Biochemist: The target is a universal stress protein from Nitrososphaerota.

Target sequence: MKQKTSPKILVAIDESEYSRRAFQYACMIALNKELPLQIVNVIEEHATVGRSILRELENSSKQILHKYQARAKLLGVASVSTVQSKGNPAEEILKIANIKNIDTVVVGSRGRYTTSKDILLGSNSYKLVHYSKCTVIVVR

Starting minibinder: MTEEEREERLRRMREQAKVYRRVFGLDDPDIDPETLLRILKEIGRGGDVQVAYRDENGELQIPPPPGEFDAELVDELSPEEVKDIWFSDD

A model of the two together, with the target as the first chain:
Amino acid sequence: MKQKTSPKILVAIDESEYSRRAFQYACMIALNKELPLQIVNVIEEHATVGRSILRELENSSKQILHKYQARAKLLGVASVSTVQSKGNPAEEILKIANIKNIDTVVVGSRGRYTTSKDILLGSNSYKLVHYSKCTVIVVR
Amino acid sequence: MTEEEREERLRRMREQAKVYRRVFGLDDPDIDPETLLRILKEIGRGGDVQVAYRDENGELQIPPPPGEFDAELVDELSPEEVKDIWFSDD
């Protein structure tokens, strides 16, 4: 009677415009494939930040996650979950992508490359492309 | 636009389709042509995408980015023509 759960589309977001484009693609893919969407925001911890600054970062992360989750539901994505993590963005995203049941990881990149043969310019995107077990889409 | 230029742009669209049918979940040949056309225009507005995946042998495959979807050519075609190109085996 039990069936294995469907894989999810994972999208990494932050406050940048590049995340908006990545999110739009992730929602489109989730709708087309009829798969759940998981939205992750990774809080980058700087060793010198105090606890009050960290709390503000956590609150901002919760706000942006709620905003994107609400938007995905409005667009018709049937199942939307959120994850807040702390640490190095690429490492935290890879942990989810390589351990959880993830179909595709979608991330944004502000990279400066302009040729069709350049793959990635950002260090986080490079790590995701080269170390993920699942499909990675970098949206520019 | 010359006929040769048009044929090259159609060839690029067919190559894009081979990569992106699976990635974007646009591999149902019964998809409504108008719906397909709207989705393809949204992809074109999103700019370049880089796709990386692991093949059956676990080898990393990073196809060249297809560039922006050719919105000008799509505007010259009917939705049915776009769908026929999208599912072409050529």

Structural biologist: All structures, and all verdicts on whether binding rises, falls or holds, are computed rather than measured.

Biochemist: The first binder candidate is Arg22Thr/Arg54Lys. Arg22 grazes target Lys33, while Arg54 hydrogen-bonds to the target backbone at His130 and Ser132. What happens?

Structural biologist: Predicted affinity is essentially unchanged, so the parent sequence stays. Thr22 gains a backbone hydrogen bond to target Lys33, but Lys54 only brushes its partners, and two contacts disappear elsewhere. Gains and losses may cancel.

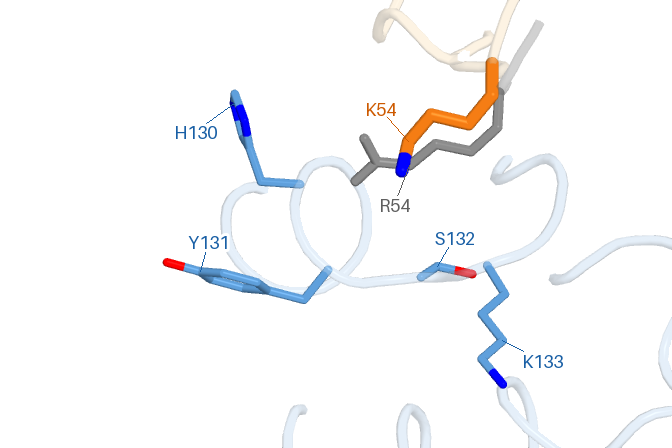
Arg54Lys, with the old side chain gray, the new one orange, and target residues including His130 and Ser132 blue. Here and below, any dashes link polar atoms that lie close in one sampled model; the text follows the consensus of the predictions, so the two can differ.

Biochemist: And Lys41Thr/Gln50Met? Lys41 has no stable contact; Gln50 rests against target Ile119 and pairs backbones with target Val138.

Structural biologist: Predicted affinity increases, making this the parent sequence. Met50 keeps the pairing and packs against target Leu121 and Val138, while Thr41 stays uninvolved. Methionine plausibly suits this hydrophobic patch, though neither substitution is tested alone.

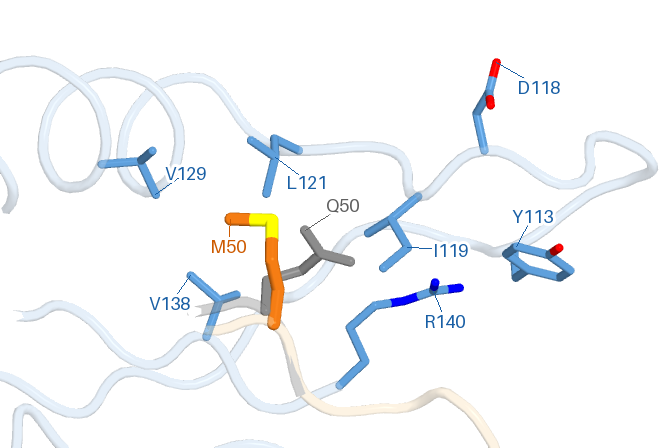
Gln50Met with target Ile119, Leu121 and Val138.

Biochemist: Ile43Val/Met50Glu replaces that methionine, along with an isoleucine that skims target Tyr25 and Met28. How does it fare?

Structural biologist: It is predicted to bind more weakly. Val43 loses contact. Glu50 keeps the backbone pairing, meets target Tyr113 and forms a salt bridge with target Arg140, apparently too little to repay the lost hydrophobic packing.

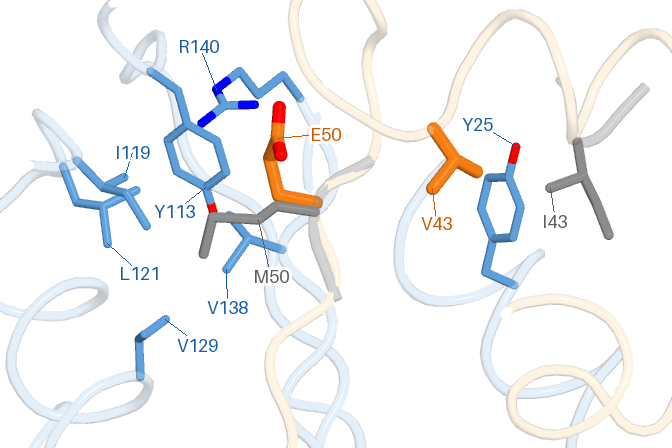
Ile43Val/Met50Glu with target Tyr25, Tyr113, Leu121 and Arg140.

Biochemist: What about Phe24Met/Leu60Tyr? Phe24, in the binder's first helix, nestles against target Tyr25, Met28, Ile29 and Ile137; Leu60 lies against target Val129 and His130.

Structural biologist: Predicted affinity decreases sharply, and no reliable bound arrangement emerges. Losing the aromatic ring at 24 may be responsible, but so may the bulkier Tyr60.

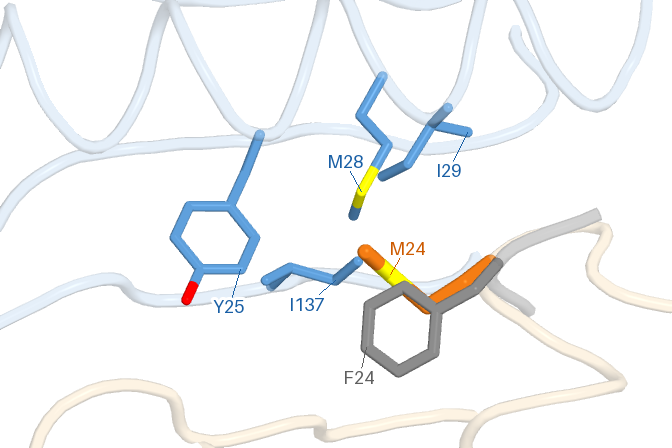
Phe24Met with target Tyr25, Met28, Ile29 and Ile137.

Biochemist: Ile43Ala/Arg54Lys revisits the light touch on target Tyr25 and Met28, and the bonds to target His130 and Ser132. The result?

Structural biologist: Predicted affinity holds about level, and the parent sequence stays. Ala43 packs against target Tyr25, and Lys54 keeps both hydrogen bonds this time, suggesting lysine can stand in for arginine.

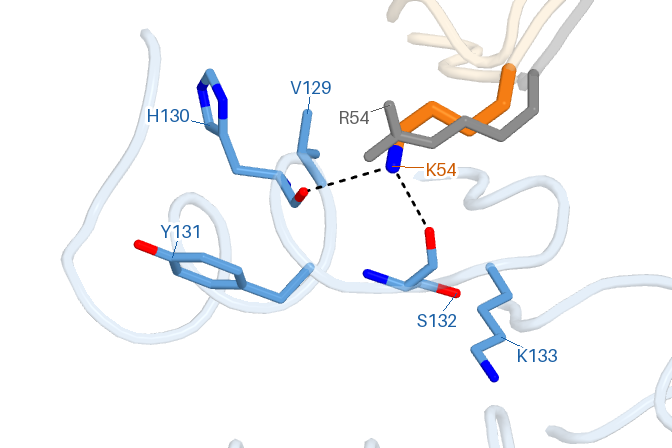
Arg54Lys with target Val129 through Lys133.

Biochemist: Ile43Leu/Asp70Tyr changes the same loosely engaged isoleucine, plus an aspartate without a steady partner. What follows?

Structural biologist: This candidate is predicted to bind more tightly, and both substitutions carry forward. Leu43 settles against target Tyr25, while Tyr70 makes no lasting contact. Leucine's shape may fit better, although Tyr70 could contribute indirectly.

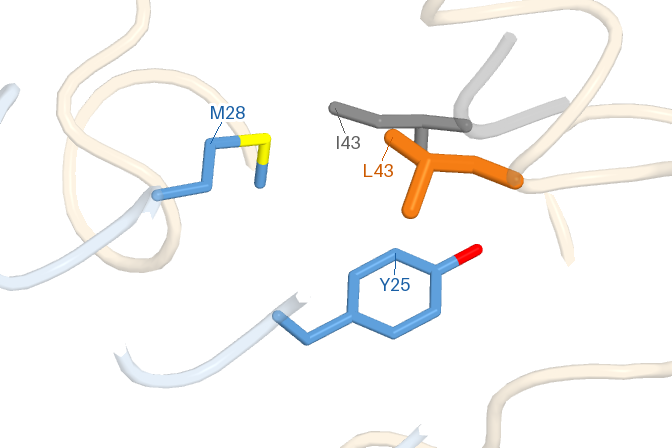
Ile43Leu with target Tyr25 and Met28.

Biochemist: In Asp28Asn/Leu36Val, neither original residue consistently touches the target. What comes of it?

Structural biologist: Predicted affinity increases, giving a new parent sequence. Asn28, in a binder loop, hydrogen-bonds to target Glu34 and the backbone of target Asn32, which binder Ile31 now also touches. Val36 remains uninvolved. Removing a negative charge near Glu34 may let the loop approach, although binder Asp30 also comes close to that glutamate.

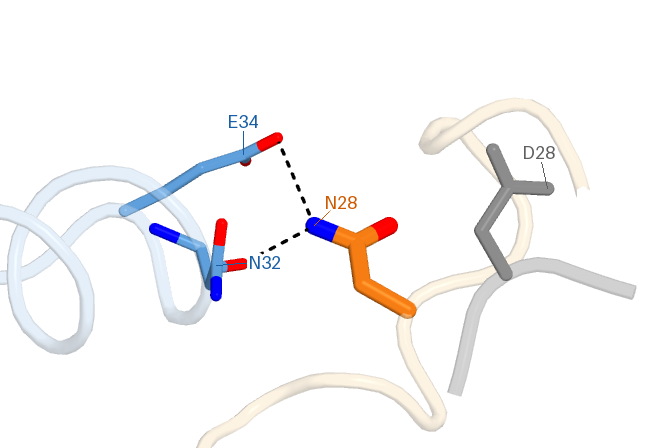
Asp28Asn with target Asn32 and Glu34, the old binder overlaid on the new pose.

Biochemist: Next is Phe24Tyr/Ile39Val. Phe24 occupies its hydrophobic patch, and Ile39 grazes target Met28 and Asn32.

Structural biologist: Predicted affinity decreases greatly. Tyr24 keeps the same partners, Val39 brushes only target Met28, and binder Asn28 loses its bond to target Glu34. These contacts hardly explain so large a drop; burying tyrosine's hydroxyl may be costly.

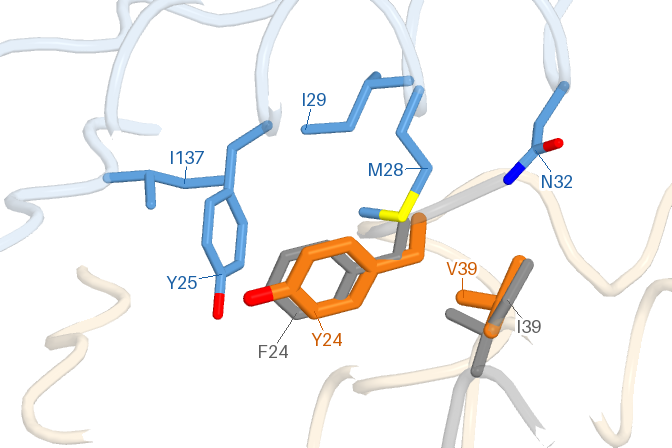
Phe24Tyr/Ile39Val with target Tyr25, Met28, Ile29, Asn32 and Ile137.

Biochemist: And Ile39Leu/Val49Phe? Ile39 has those same light contacts, while Val49, on the binder's first strand, sits against target Tyr25 and Val139.

Structural biologist: The pair is predicted to bind more weakly. Leu39 skims target Asn32. Phe49 retains valine's partners and adds a backbone hydrogen bond to target Tyr113, but binder Phe24 loses target Tyr25, perhaps through crowding by the new ring.

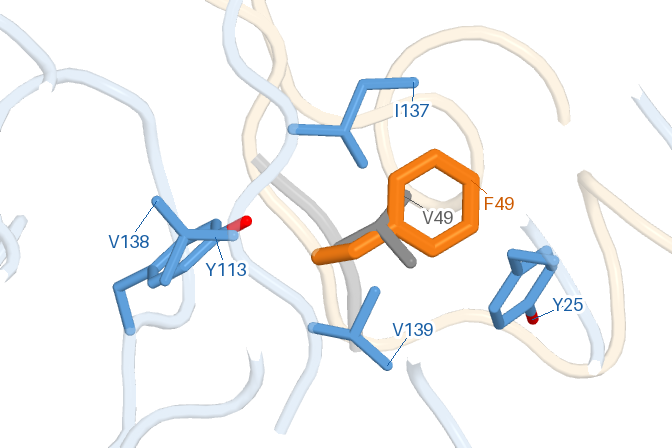
Val49Phe with target Tyr25, Tyr113 and Val139.

Biochemist: Phe24Tyr/Val49Ile alters two residues that share target Tyr25. How does that go?

Structural biologist: There is a large decrease in predicted affinity. Tyr24 loses target Tyr25 and Ile137, and Ile49 loses target Val139. Both side chains grow, so this patch may have little spare room.

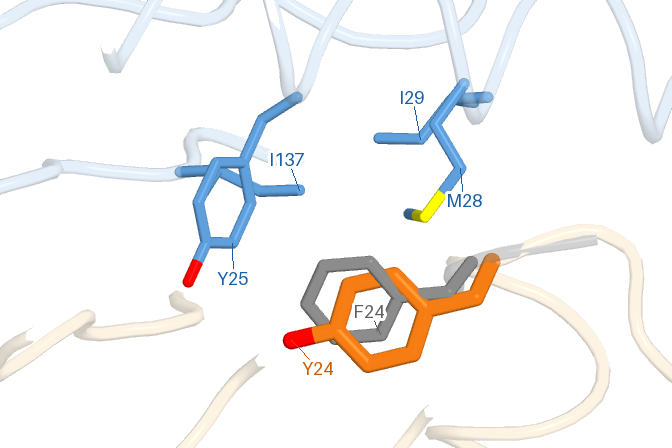
Phe24Tyr with target Tyr25, Met28, Ile29 and Ile137.

Biochemist: What of Phe24Ile/Arg54Glu, replacing that packed ring and the arginine bonded to target His130 and Ser132?

Structural biologist: It is predicted to bind far more weakly, with no trustworthy placement to inspect. Isoleucine probably fills the ring's space poorly, and glutamate cannot donate hydrogen bonds as arginine does. Either could matter.

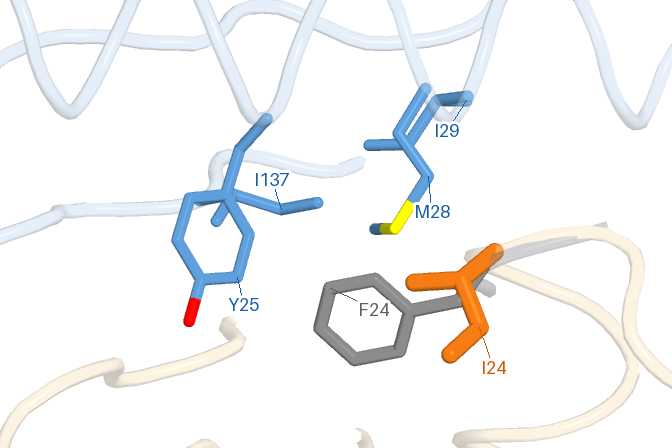
Phe24Ile with target Tyr25, Met28, Ile29 and Ile137.

Biochemist: Phe24Tyr/Pro65Tyr changes the ring again, plus a loop proline lying against target Tyr113, Thr114, Thr115 and Ile119. What happens?

Structural biologist: Predicted affinity decreases steeply. Tyr65 retains only target Tyr113, Tyr24 loses target Ile137, and binder Asn28 loses both hydrogen bonds. Every Tyr24 candidate fares much worse, which implicates the hydroxyl without isolating it.

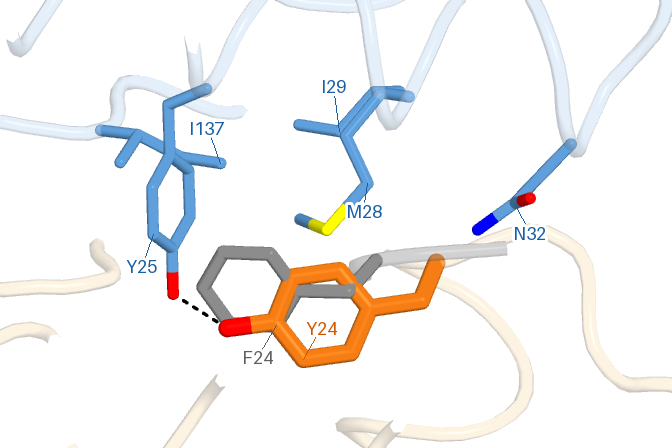
Phe24Tyr with target Tyr25, Met28, Ile29, Asn32 and Ile137.

Biochemist: And Gly67Glu/Phe87Arg? These sit in the binder's third and fourth helices, without stable target contacts.

Structural biologist: Predicted affinity increases, and both join the parent sequence. Neither new residue engages the target steadily. Binder Gly47 regains a backbone hydrogen bond to target Tyr25, but the contacts offer no direct explanation.

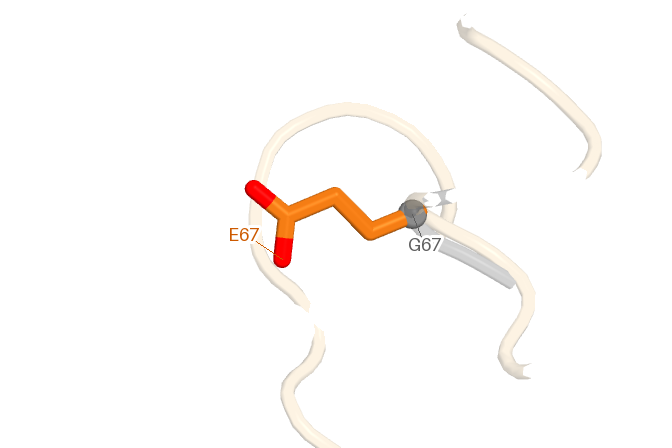
Gly67Glu, with no target residue near enough to draw.

Biochemist: In Arg22Glu/Glu68Ile, Arg22 now has a backbone hydrogen bond to target Lys33, and Glu68 brushes target Ser116. The verdict?

Structural biologist: This candidate is predicted to bind more weakly. Glu22 keeps the bond, while Ile68 has no steady partner. So small a contact change leaves the cause unclear.

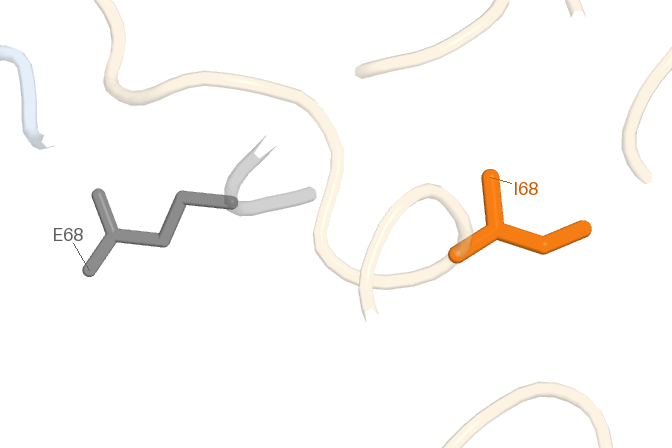
Glu68Ile, the old binder overlaid on the new pose, with no target residue near enough to draw.

Biochemist: How about Asn28Asp/Tyr53Val? Asn28 bonds to the backbone of target Asn32, and Tyr53 leans on target Thr135.

Structural biologist: Predicted affinity decreases. Val53 still meets target Thr135, but binder Asp28 and Ile31 are no longer engaged with target Asn32. This mirrors the earlier gain, supporting the idea that target Glu34 repels an aspartate here.

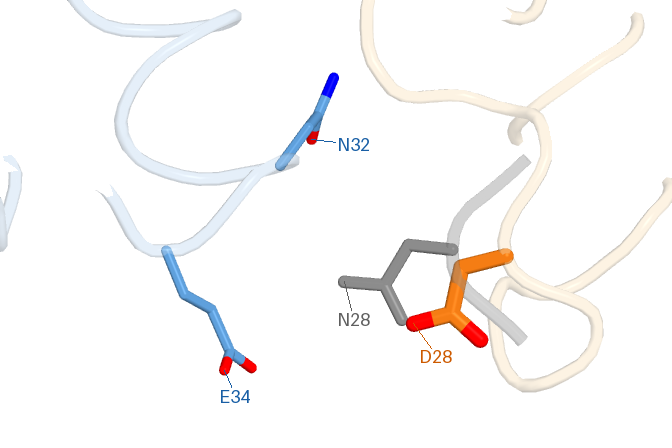
Asn28Asp with target Asn32 and Glu34.

Biochemist: And Leu43Tyr/Val49Pro? Both originals touch target Tyr25, and Val49 also reaches target Ile137 and Val139.

Structural biologist: Much weaker binding is predicted. Tyr43 finds no stable contact, Pro49 loses target Val139, and the binder loop releases target Asn32. Tyrosine may be too bulky, and proline may distort the strand.

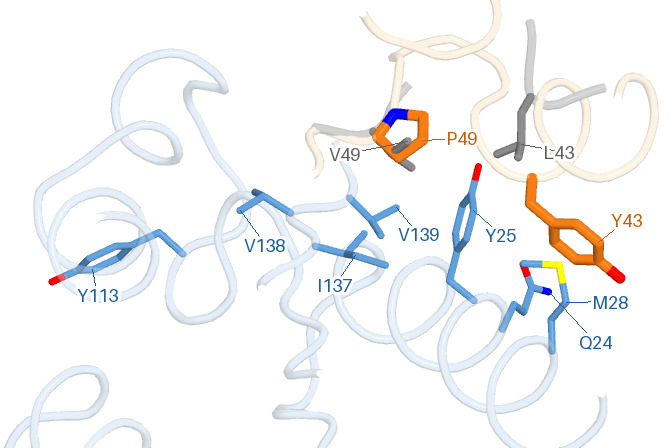
Leu43Tyr/Val49Pro with target Tyr25, Met28, Ile137 and Val139.

Biochemist: What about Leu26Lys/Val51Thr? Leu26 grazes target Asn32, and Val51 lightly touches target Thr135, Val136 and Ile137.

Structural biologist: Predicted affinity decreases sharply. Lys26 has no lasting contact. Thr51 packs against target Ile137, but binder Phe24 loses that partner, and binder Val23 and Asn28 also lose contacts. Added polarity may unsettle the binder's hydrophobic packing.

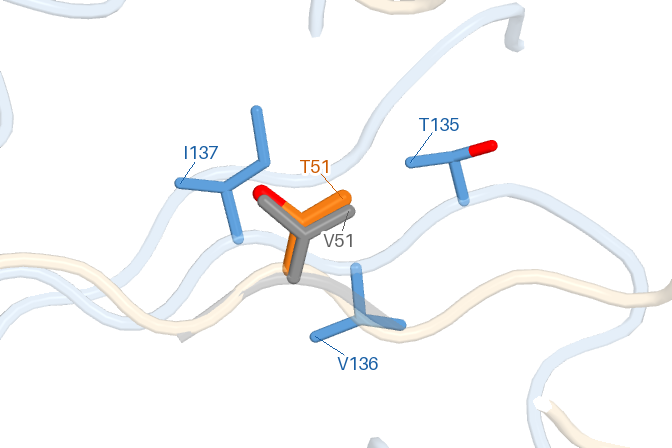
Val51Thr with target Thr135, Val136 and Ile137.

Biochemist: Which candidate is best overall?

Structural biologist: The one carrying Asp28Asn/Leu36Val/Lys41Thr/Ile43Leu/Gln50Met/Gly67Glu/Asp70Tyr/Phe87Arg, which is predicted to bind far more tightly than the starting design.

Final sequence: MTEEEREERLRRMREQAKVYRRVFGLDNPDIDPETVLRILTELGRGGDVMVAYRDENGELQIPPPPEEFYAELVDELSPEEVKDIWRSDD

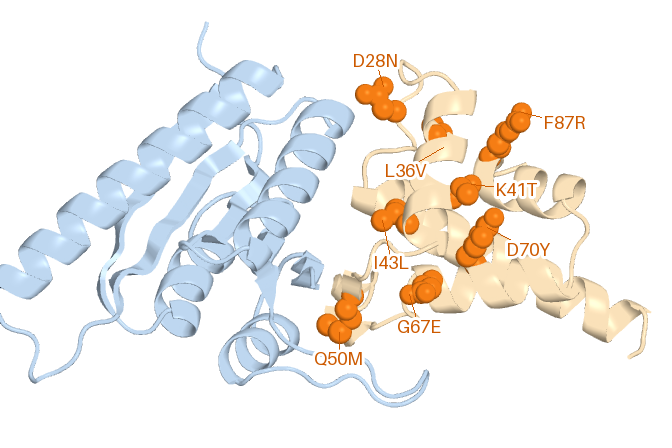
The final complex, with the target pale blue, the binder pale orange and side chains differing from the start as orange spheres.

Biochemist: So what does this target want from a binder?

Structural biologist: The predictions favor a binder segment whose backbone, at Asp48, Met50 and Ala52, pairs with target Arg140, Val138 and Val136, with hydrophobic packing on either side. On one side, binder Phe24, Leu43 and a compact Val49 gather around target Tyr25. On the other, binder Met50 and Leu60 cover the patch around target Leu121 and Val129. At the edges, they favor hydrogen-bond donors to the target backbone: neutral asparagine at binder position 28, and arginine or perhaps lysine at 54.

They disfavor the tested replacements for Phe24, even tyrosine, along with acidic residues at binder positions 28, 50 and 54, larger residues or proline at 49, tyrosine at 43, and polar residues at 26 and 51. Because the substitutions come in pairs, each single-position preference remains an inference.